# Reading a nanobody interface on a metal-sulfur cluster assembly factor

The target is a metal-sulfur cluster assembly factor from Pallidibacillus, possibly just one domain of the full protein.

Target sequence: MTIEDKIYEELKFVFDPEFGVSIVDLGYIYQLHVDEQYNVKITMTCISESVQIQDWLKSGVEFAVASVDGIKSVTVELVSEPKWNPSMMKKSIKNELIGIKEK

The site consists of target residues E10, F13, Q52, I53, W56, S59, G60 and F63 in helices, plus V14, F15 and P17 in a loop. The binder is a 120-residue nanobody.

Starting sequence: QVQLQESGGGLVQPGGSLRLSCAASGLLFYMYDASWYRQAPGKERELVATTNAFTRKTQYADSVKGRFTISRDNAKNTVSLQMNSLKPEDTAVYYCNLEPAKPGTGEEYWGQGTQVTVSS

All structures and binding outcomes here come from computation, not experiment. Numbering runs sequentially along each chain rather than following an antibody scheme. Every swap is in the binder, and each mutant is built on and compared with the current lead, the best design so far.

## The three loops around target W56

The first mutant, Y30G in CDR1, is expected to reduce affinity. Binder Y30 rests against target P17 and W56, and with glycine there the complex cannot be placed reliably. Aromatic rings pair well with proline and tryptophan, so losing that surface is a likely cause, though glycine may also loosen the loop.

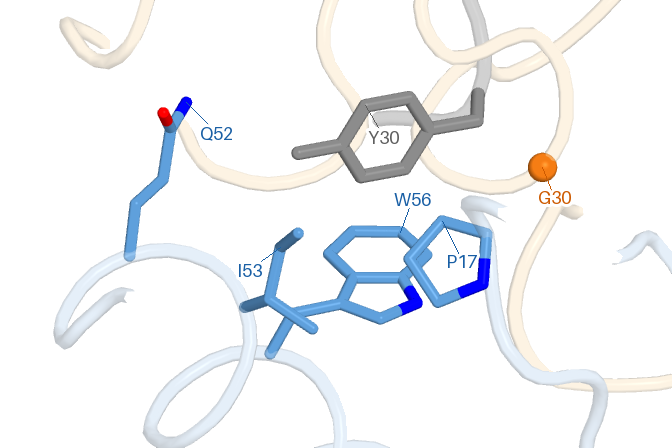
Y30G beside target P17, Q52, I53 and W56, with the old side chain gray, the new one orange and target residues blue. Each close-up shows one of several predicted models, with close polar atoms joined by dashes; a bond that most other predictions lack is treated as absent in the text.

L28F with K57Y is expected to reduce affinity sharply. Binder L28 only grazes target Q52, whereas binder K57 forms a salt bridge with target E10 and lies against F13. Tyrosine cannot supply that charge, a plausible reason why no dependable pose emerges, but the bulkier residue at 28 may share the blame.

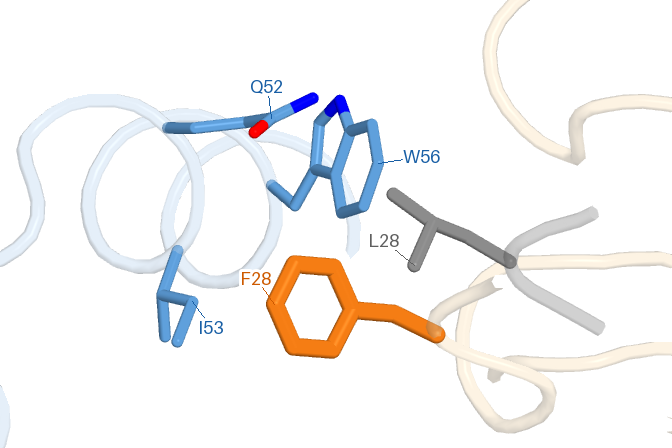
L28F near target Q52, I53 and W56.

For M31W plus F54Y, the prediction is a large drop in affinity. Binder M31 touches target W56, while binder F54 covers target W56, S59, G60 and F63. Both swaps add bulk around the same tryptophan, so crowding is possible, although the mutant's placement is too uncertain to show it.

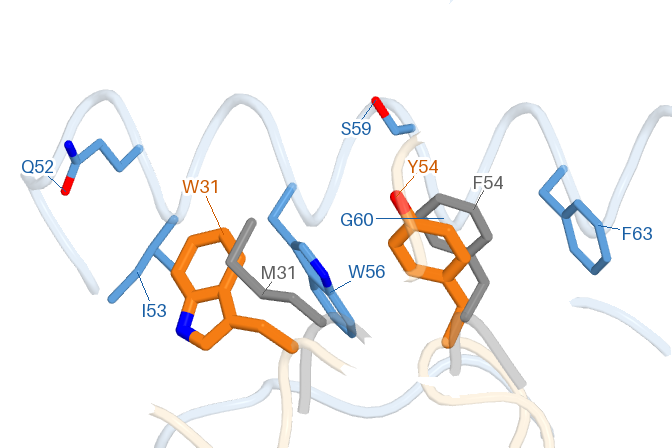
M31W and F54Y with target Q52, W56, S59, G60 and F63.

Combining L28G and A101P is also expected to reduce affinity greatly. Binder A101 in CDR3 sits against target W56, and L28 is at the rim. Proline restricts one loop while glycine frees another, and either could explain why the model no longer settles on a pose.

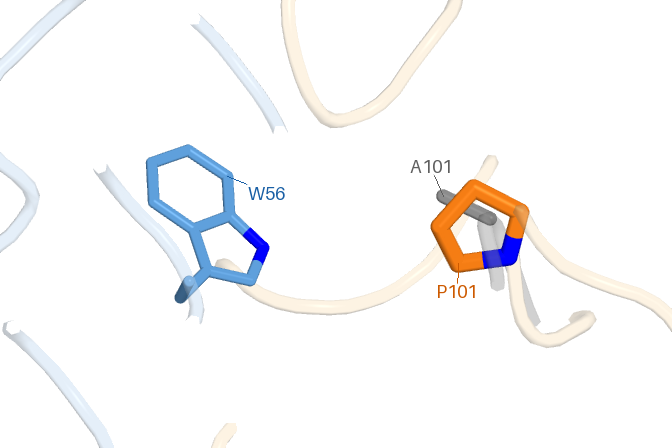
A101P next to target W56.

Y30L with T55S lowers predicted affinity. Leucine replaces the ring lying on target P17 and W56, and serine removes a methyl group from the threonine touching target F13 and F63. No trustworthy pose results, perhaps because both hydrophobic contacts are thinned at once.

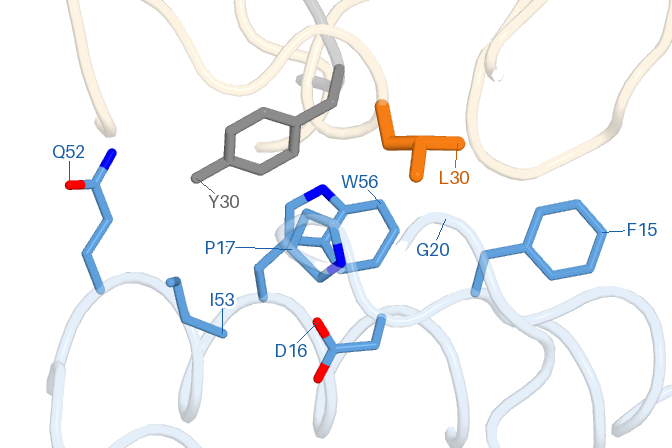
Y30L among target F15, P17, Q52, I53 and W56.

F54L alone is expected to reduce affinity severely. The binder's ring lies over target G60, whose lack of a side chain leaves room between W56 and F63. Leucine is hydrophobic too, yet it yields no convincing complex, which suggests that this spot needs a flat aromatic shape.

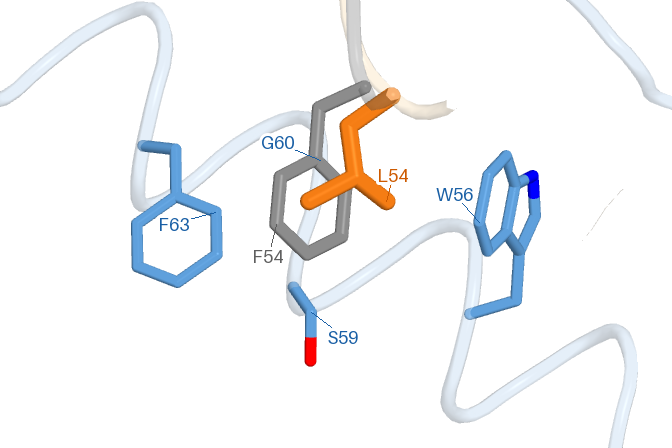
F54L facing target W56, S59, G60 and F63.

## The CDR1 rim and the helix face under CDR2

L28I is expected to enhance affinity. Isoleucine brushes target Q52 as lightly as leucine does, but binder M31 now reaches Q52 as well. Branching closer to the backbone may shift CDR1 enough to help that neighbor. This mutant replaces the starting design as the current lead.

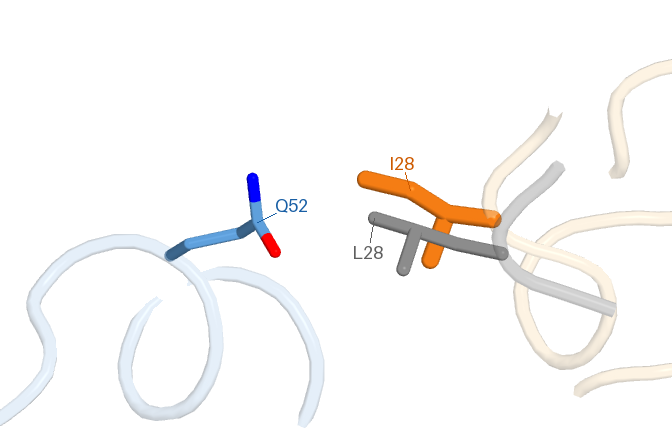
L28I beside target Q52.

On that background, F54Y is expected to reduce affinity. Tyrosine keeps the contacts with target W56, S59, G60 and F63, but binder K102 loses both its hydrogen bond and its packing with target S59. The added hydroxyl may disturb CDR3 where the two loops meet.

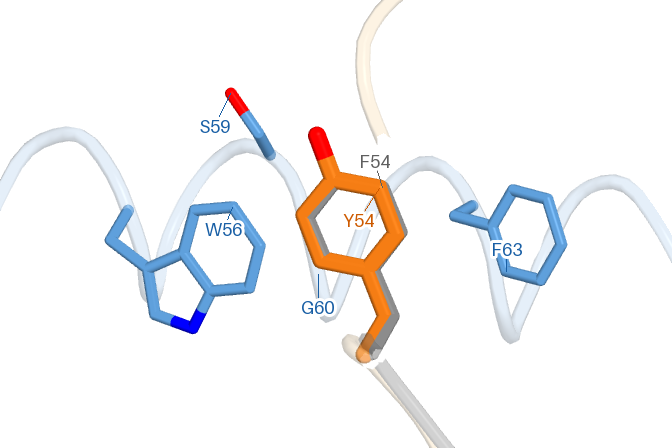
F54Y over target W56, S59, G60 and F63.

Y30E together with K57Q brings a steep fall in predicted affinity. Glutamate puts a charge where a ring meets target P17 and W56, and glutamine removes the charge that pairs with target E10. Either mismatch could account for the lack of a reliable pose.

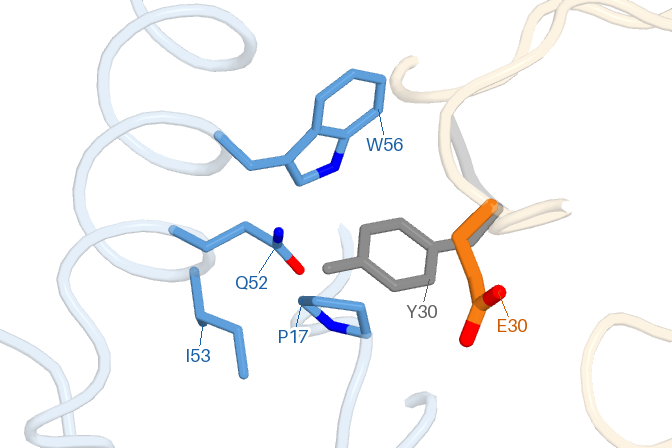
Y30E laid onto the earlier design's pose, near target P17, Q52, I53 and W56.

At the same positions, Y30A and K57H are expected to reduce affinity heavily. Alanine offers little surface to target P17 and W56, while histidine, shorter than lysine and mostly neutral, is probably a poor partner for target E10. The binding geometry is unresolved, and the two effects cannot be separated.

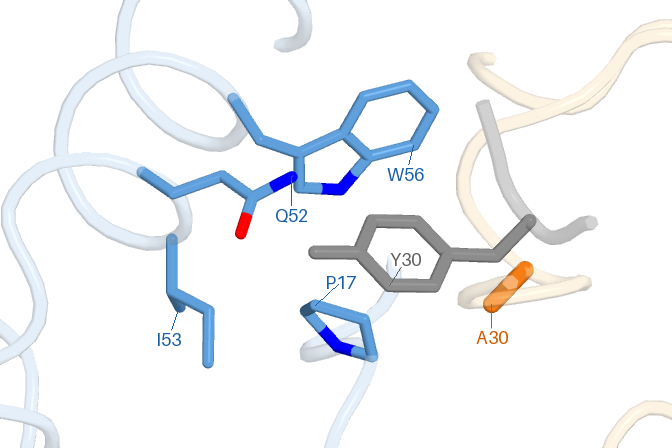
Y30A near target P17, Q52, I53 and W56.

F54Y with P103K is expected to enhance affinity. Binder Y54 keeps the contacts of F54, and binder K102 again lets go of target S59. Since F54Y alone does worse on this same lead, P103K makes the difference, at least alongside tyrosine. The contacts don't explain why, as neither residue at 103 steadily touches the target; removing proline may let CDR3 relax. The current lead now carries L28I, F54Y and P103K.

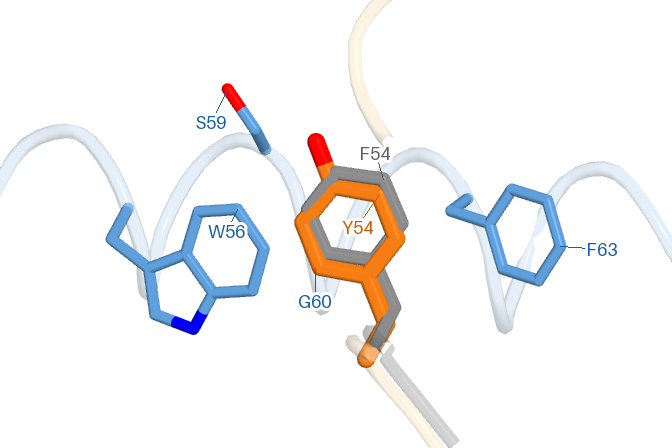
F54Y, from the mutant that also has P103K, against target W56, S59, G60 and F63.

## CDR2 and its neighbors along the aromatic patch

T55M is expected to reduce affinity substantially. Methionine retains threonine's contacts with target F13 and F63 and adds target E10 and A64, while binder R56 gains a backbone hydrogen bond to target F13. The extra contacts don't explain the loss. A long, flexible side chain may fit with strain where compact threonine sits easily, so touching more of the target is no guarantee of improvement.

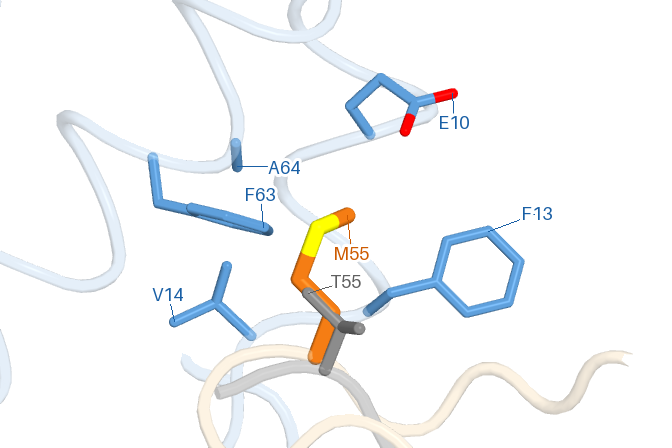
T55M among target E10, F13, V14, F63 and A64.

With M31Y and A53W, predicted affinity falls far below that of the current lead. Binder M31 contacts target Q52 and W56, and binder A53 also sits on W56. Two large rings probably overfill this space, though there is no firm pose to confirm a clash.

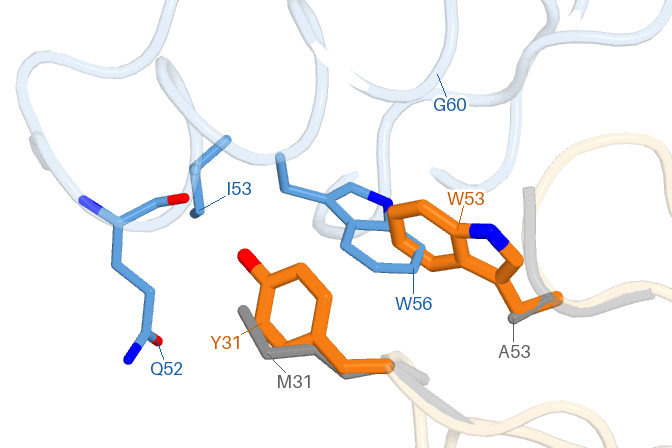
M31Y and A53W laid onto the earlier design's pose, with target Q52, I53, W56 and G60.

Y54L plus T55F is expected to reduce affinity markedly. The pair removes the ring over target G60 and adds one at the compact position facing target F13 and F63, leaving the docking uncertain. This agrees with the earlier single swaps, where leucine at 54 and a larger residue at 55 each fare badly.

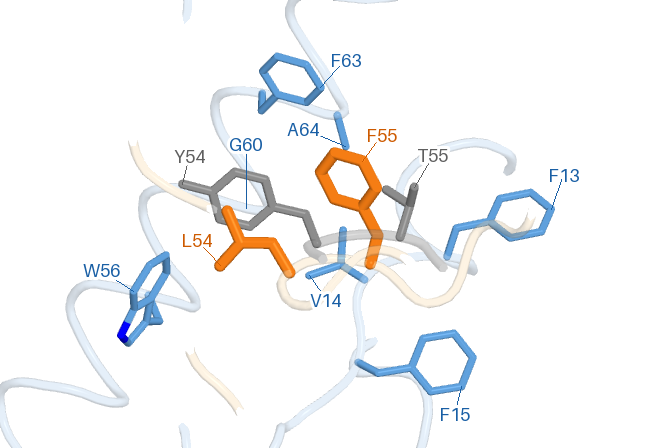
Y54L and T55F near target F13, F15, W56, G60 and F63.

## The flanks of the patch and its center

Pairing Y30L with K57Q gives a large predicted loss of affinity. The binder gives up both its ring against target P17 and W56 and its salt bridge to target E10, and no clear pose remains. Keeping position 30 hydrophobic is apparently not enough when 57 is neutral.

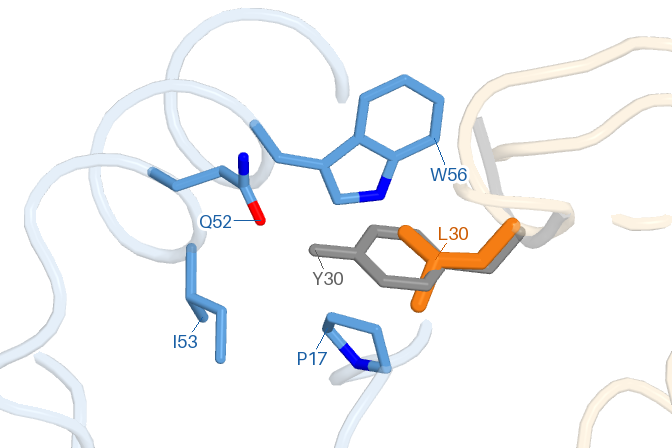
Y30L laid onto the earlier design's pose, beside target P17, Q52, I53 and W56.

Y30W with R56G is expected to enhance affinity. Binder W30 holds the same partners as tyrosine, target P17 and W56. Glycine at binder position 56 drops arginine's contact with target F15, and binder M31 loses target Q52. The broader indole may cover its partners better, or glycine may ease the CDR2 turn, but neither swap is tested alone. Both join the current lead.

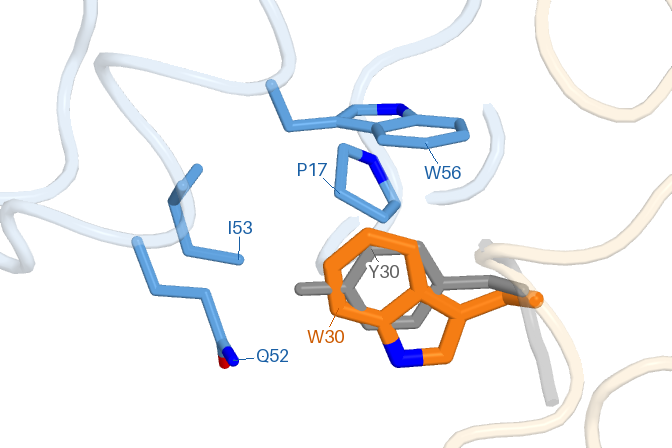
Y30W beside target P17, Q52, I53 and W56.

The single swap Y54D is expected to reduce affinity drastically. In the current lead, binder Y54 spans target W56, S59, G60 and F63, and its backbone hydrogen bonds to the backbone of target F15. Aspartate gives no credible complex, probably because it removes the ring and puts a charge in a largely nonpolar hollow.

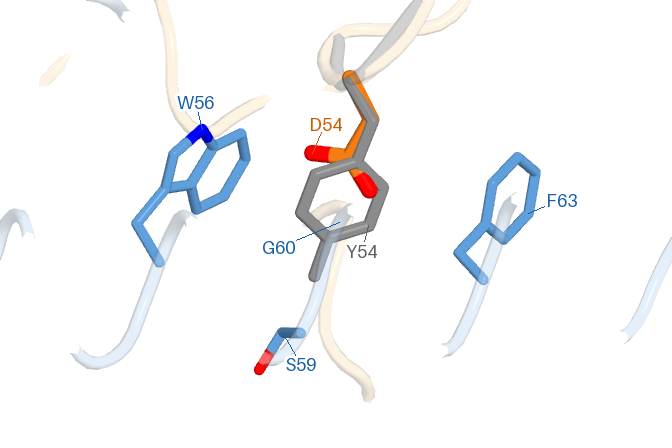
Y54D laid onto the earlier design's pose, facing target W56, S59, G60 and F63.

## CDR3 and CDR1

E99Q leaves expected affinity essentially unchanged. Neither glutamate nor glutamine at this CDR3 position makes a lasting target contact, so the charge seems to matter little. The current lead keeps E99.

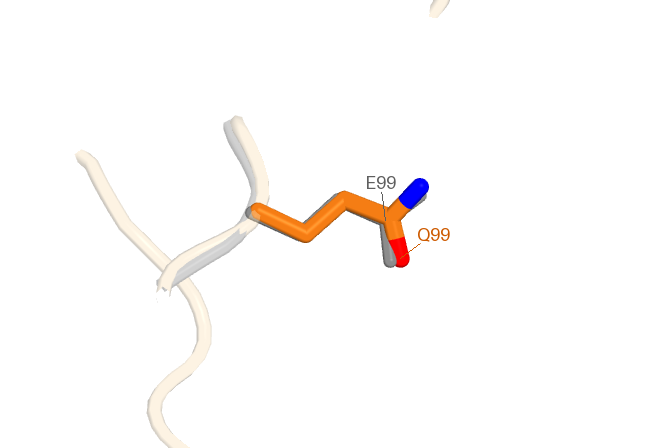
E99Q, with no target residue close enough to be drawn.

W30F with K103Y is expected to reduce affinity considerably. Phenylalanine offers target P17 and W56 a smaller ring with no polar group, while binder K103 has no steady contact to lose. The mutant cannot be positioned with confidence. Position 103 has already mattered without touching the target, so the loss cannot be pinned on W30F alone.

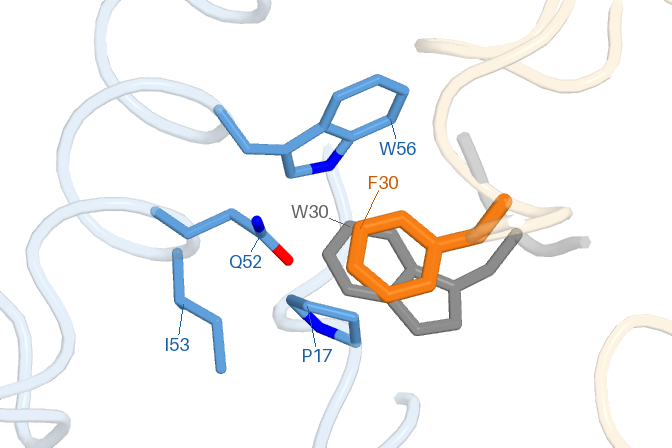
W30F near target P17, Q52, I53 and W56.

## The whole interface

The best design carries L28I, Y30W, F54Y, R56G and P103K. Its modelled interface is confident, and together these swaps are expected to enhance affinity greatly over the start.

Final sequence: QVQLQESGGGLVQPGGSLRLSCAASGLIFWMYDASWYRQAPGKERELVATTNAYTGKTQYADSVKGRFTISRDNAKNTVSLQMNSLKPEDTAVYYCNLEPAKKGTGEEYWGQGTQVTVSS

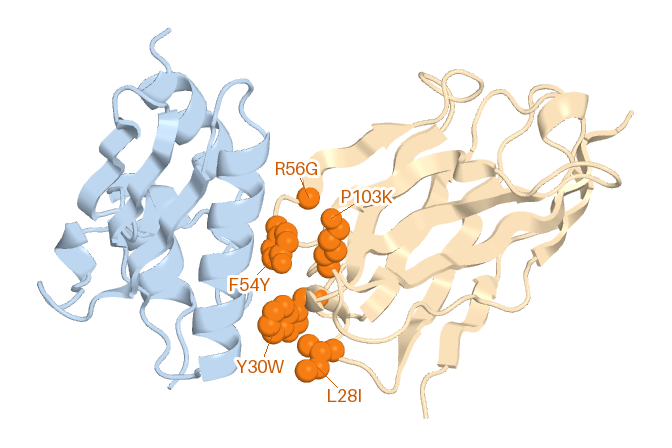
The final complex, with the target pale blue, the binder pale orange and side chains that differ from the start as orange spheres.

The predictions favor a binder that surrounds target W56 and extends across F63 and F13. The clearest need is an aromatic ring at binder position 54, over target G60: phenylalanine, or tyrosine when accompanied by K103. At binder position 30, they favor tyrosine or tryptophan against target P17 and W56. Binder K57 supplies a positive charge for target E10, and every mutant replacing it does much worse, although each also has a second swap.

Around these anchors, the favored binder side chains are modest in size: M31, A53 and A101 against target W56, N52 against F63, and T55 against F13 and F63. Useful changes can also lie at the edge, as with I28 and K103, where loop shape may count for more than direct contact.

The predictions argue against leucine or aspartate at 54, stripping the ring from 30, and enlarging 55. On the weaker evidence of paired swaps, they also discourage neutralizing 57 or putting large rings at 31 and 53.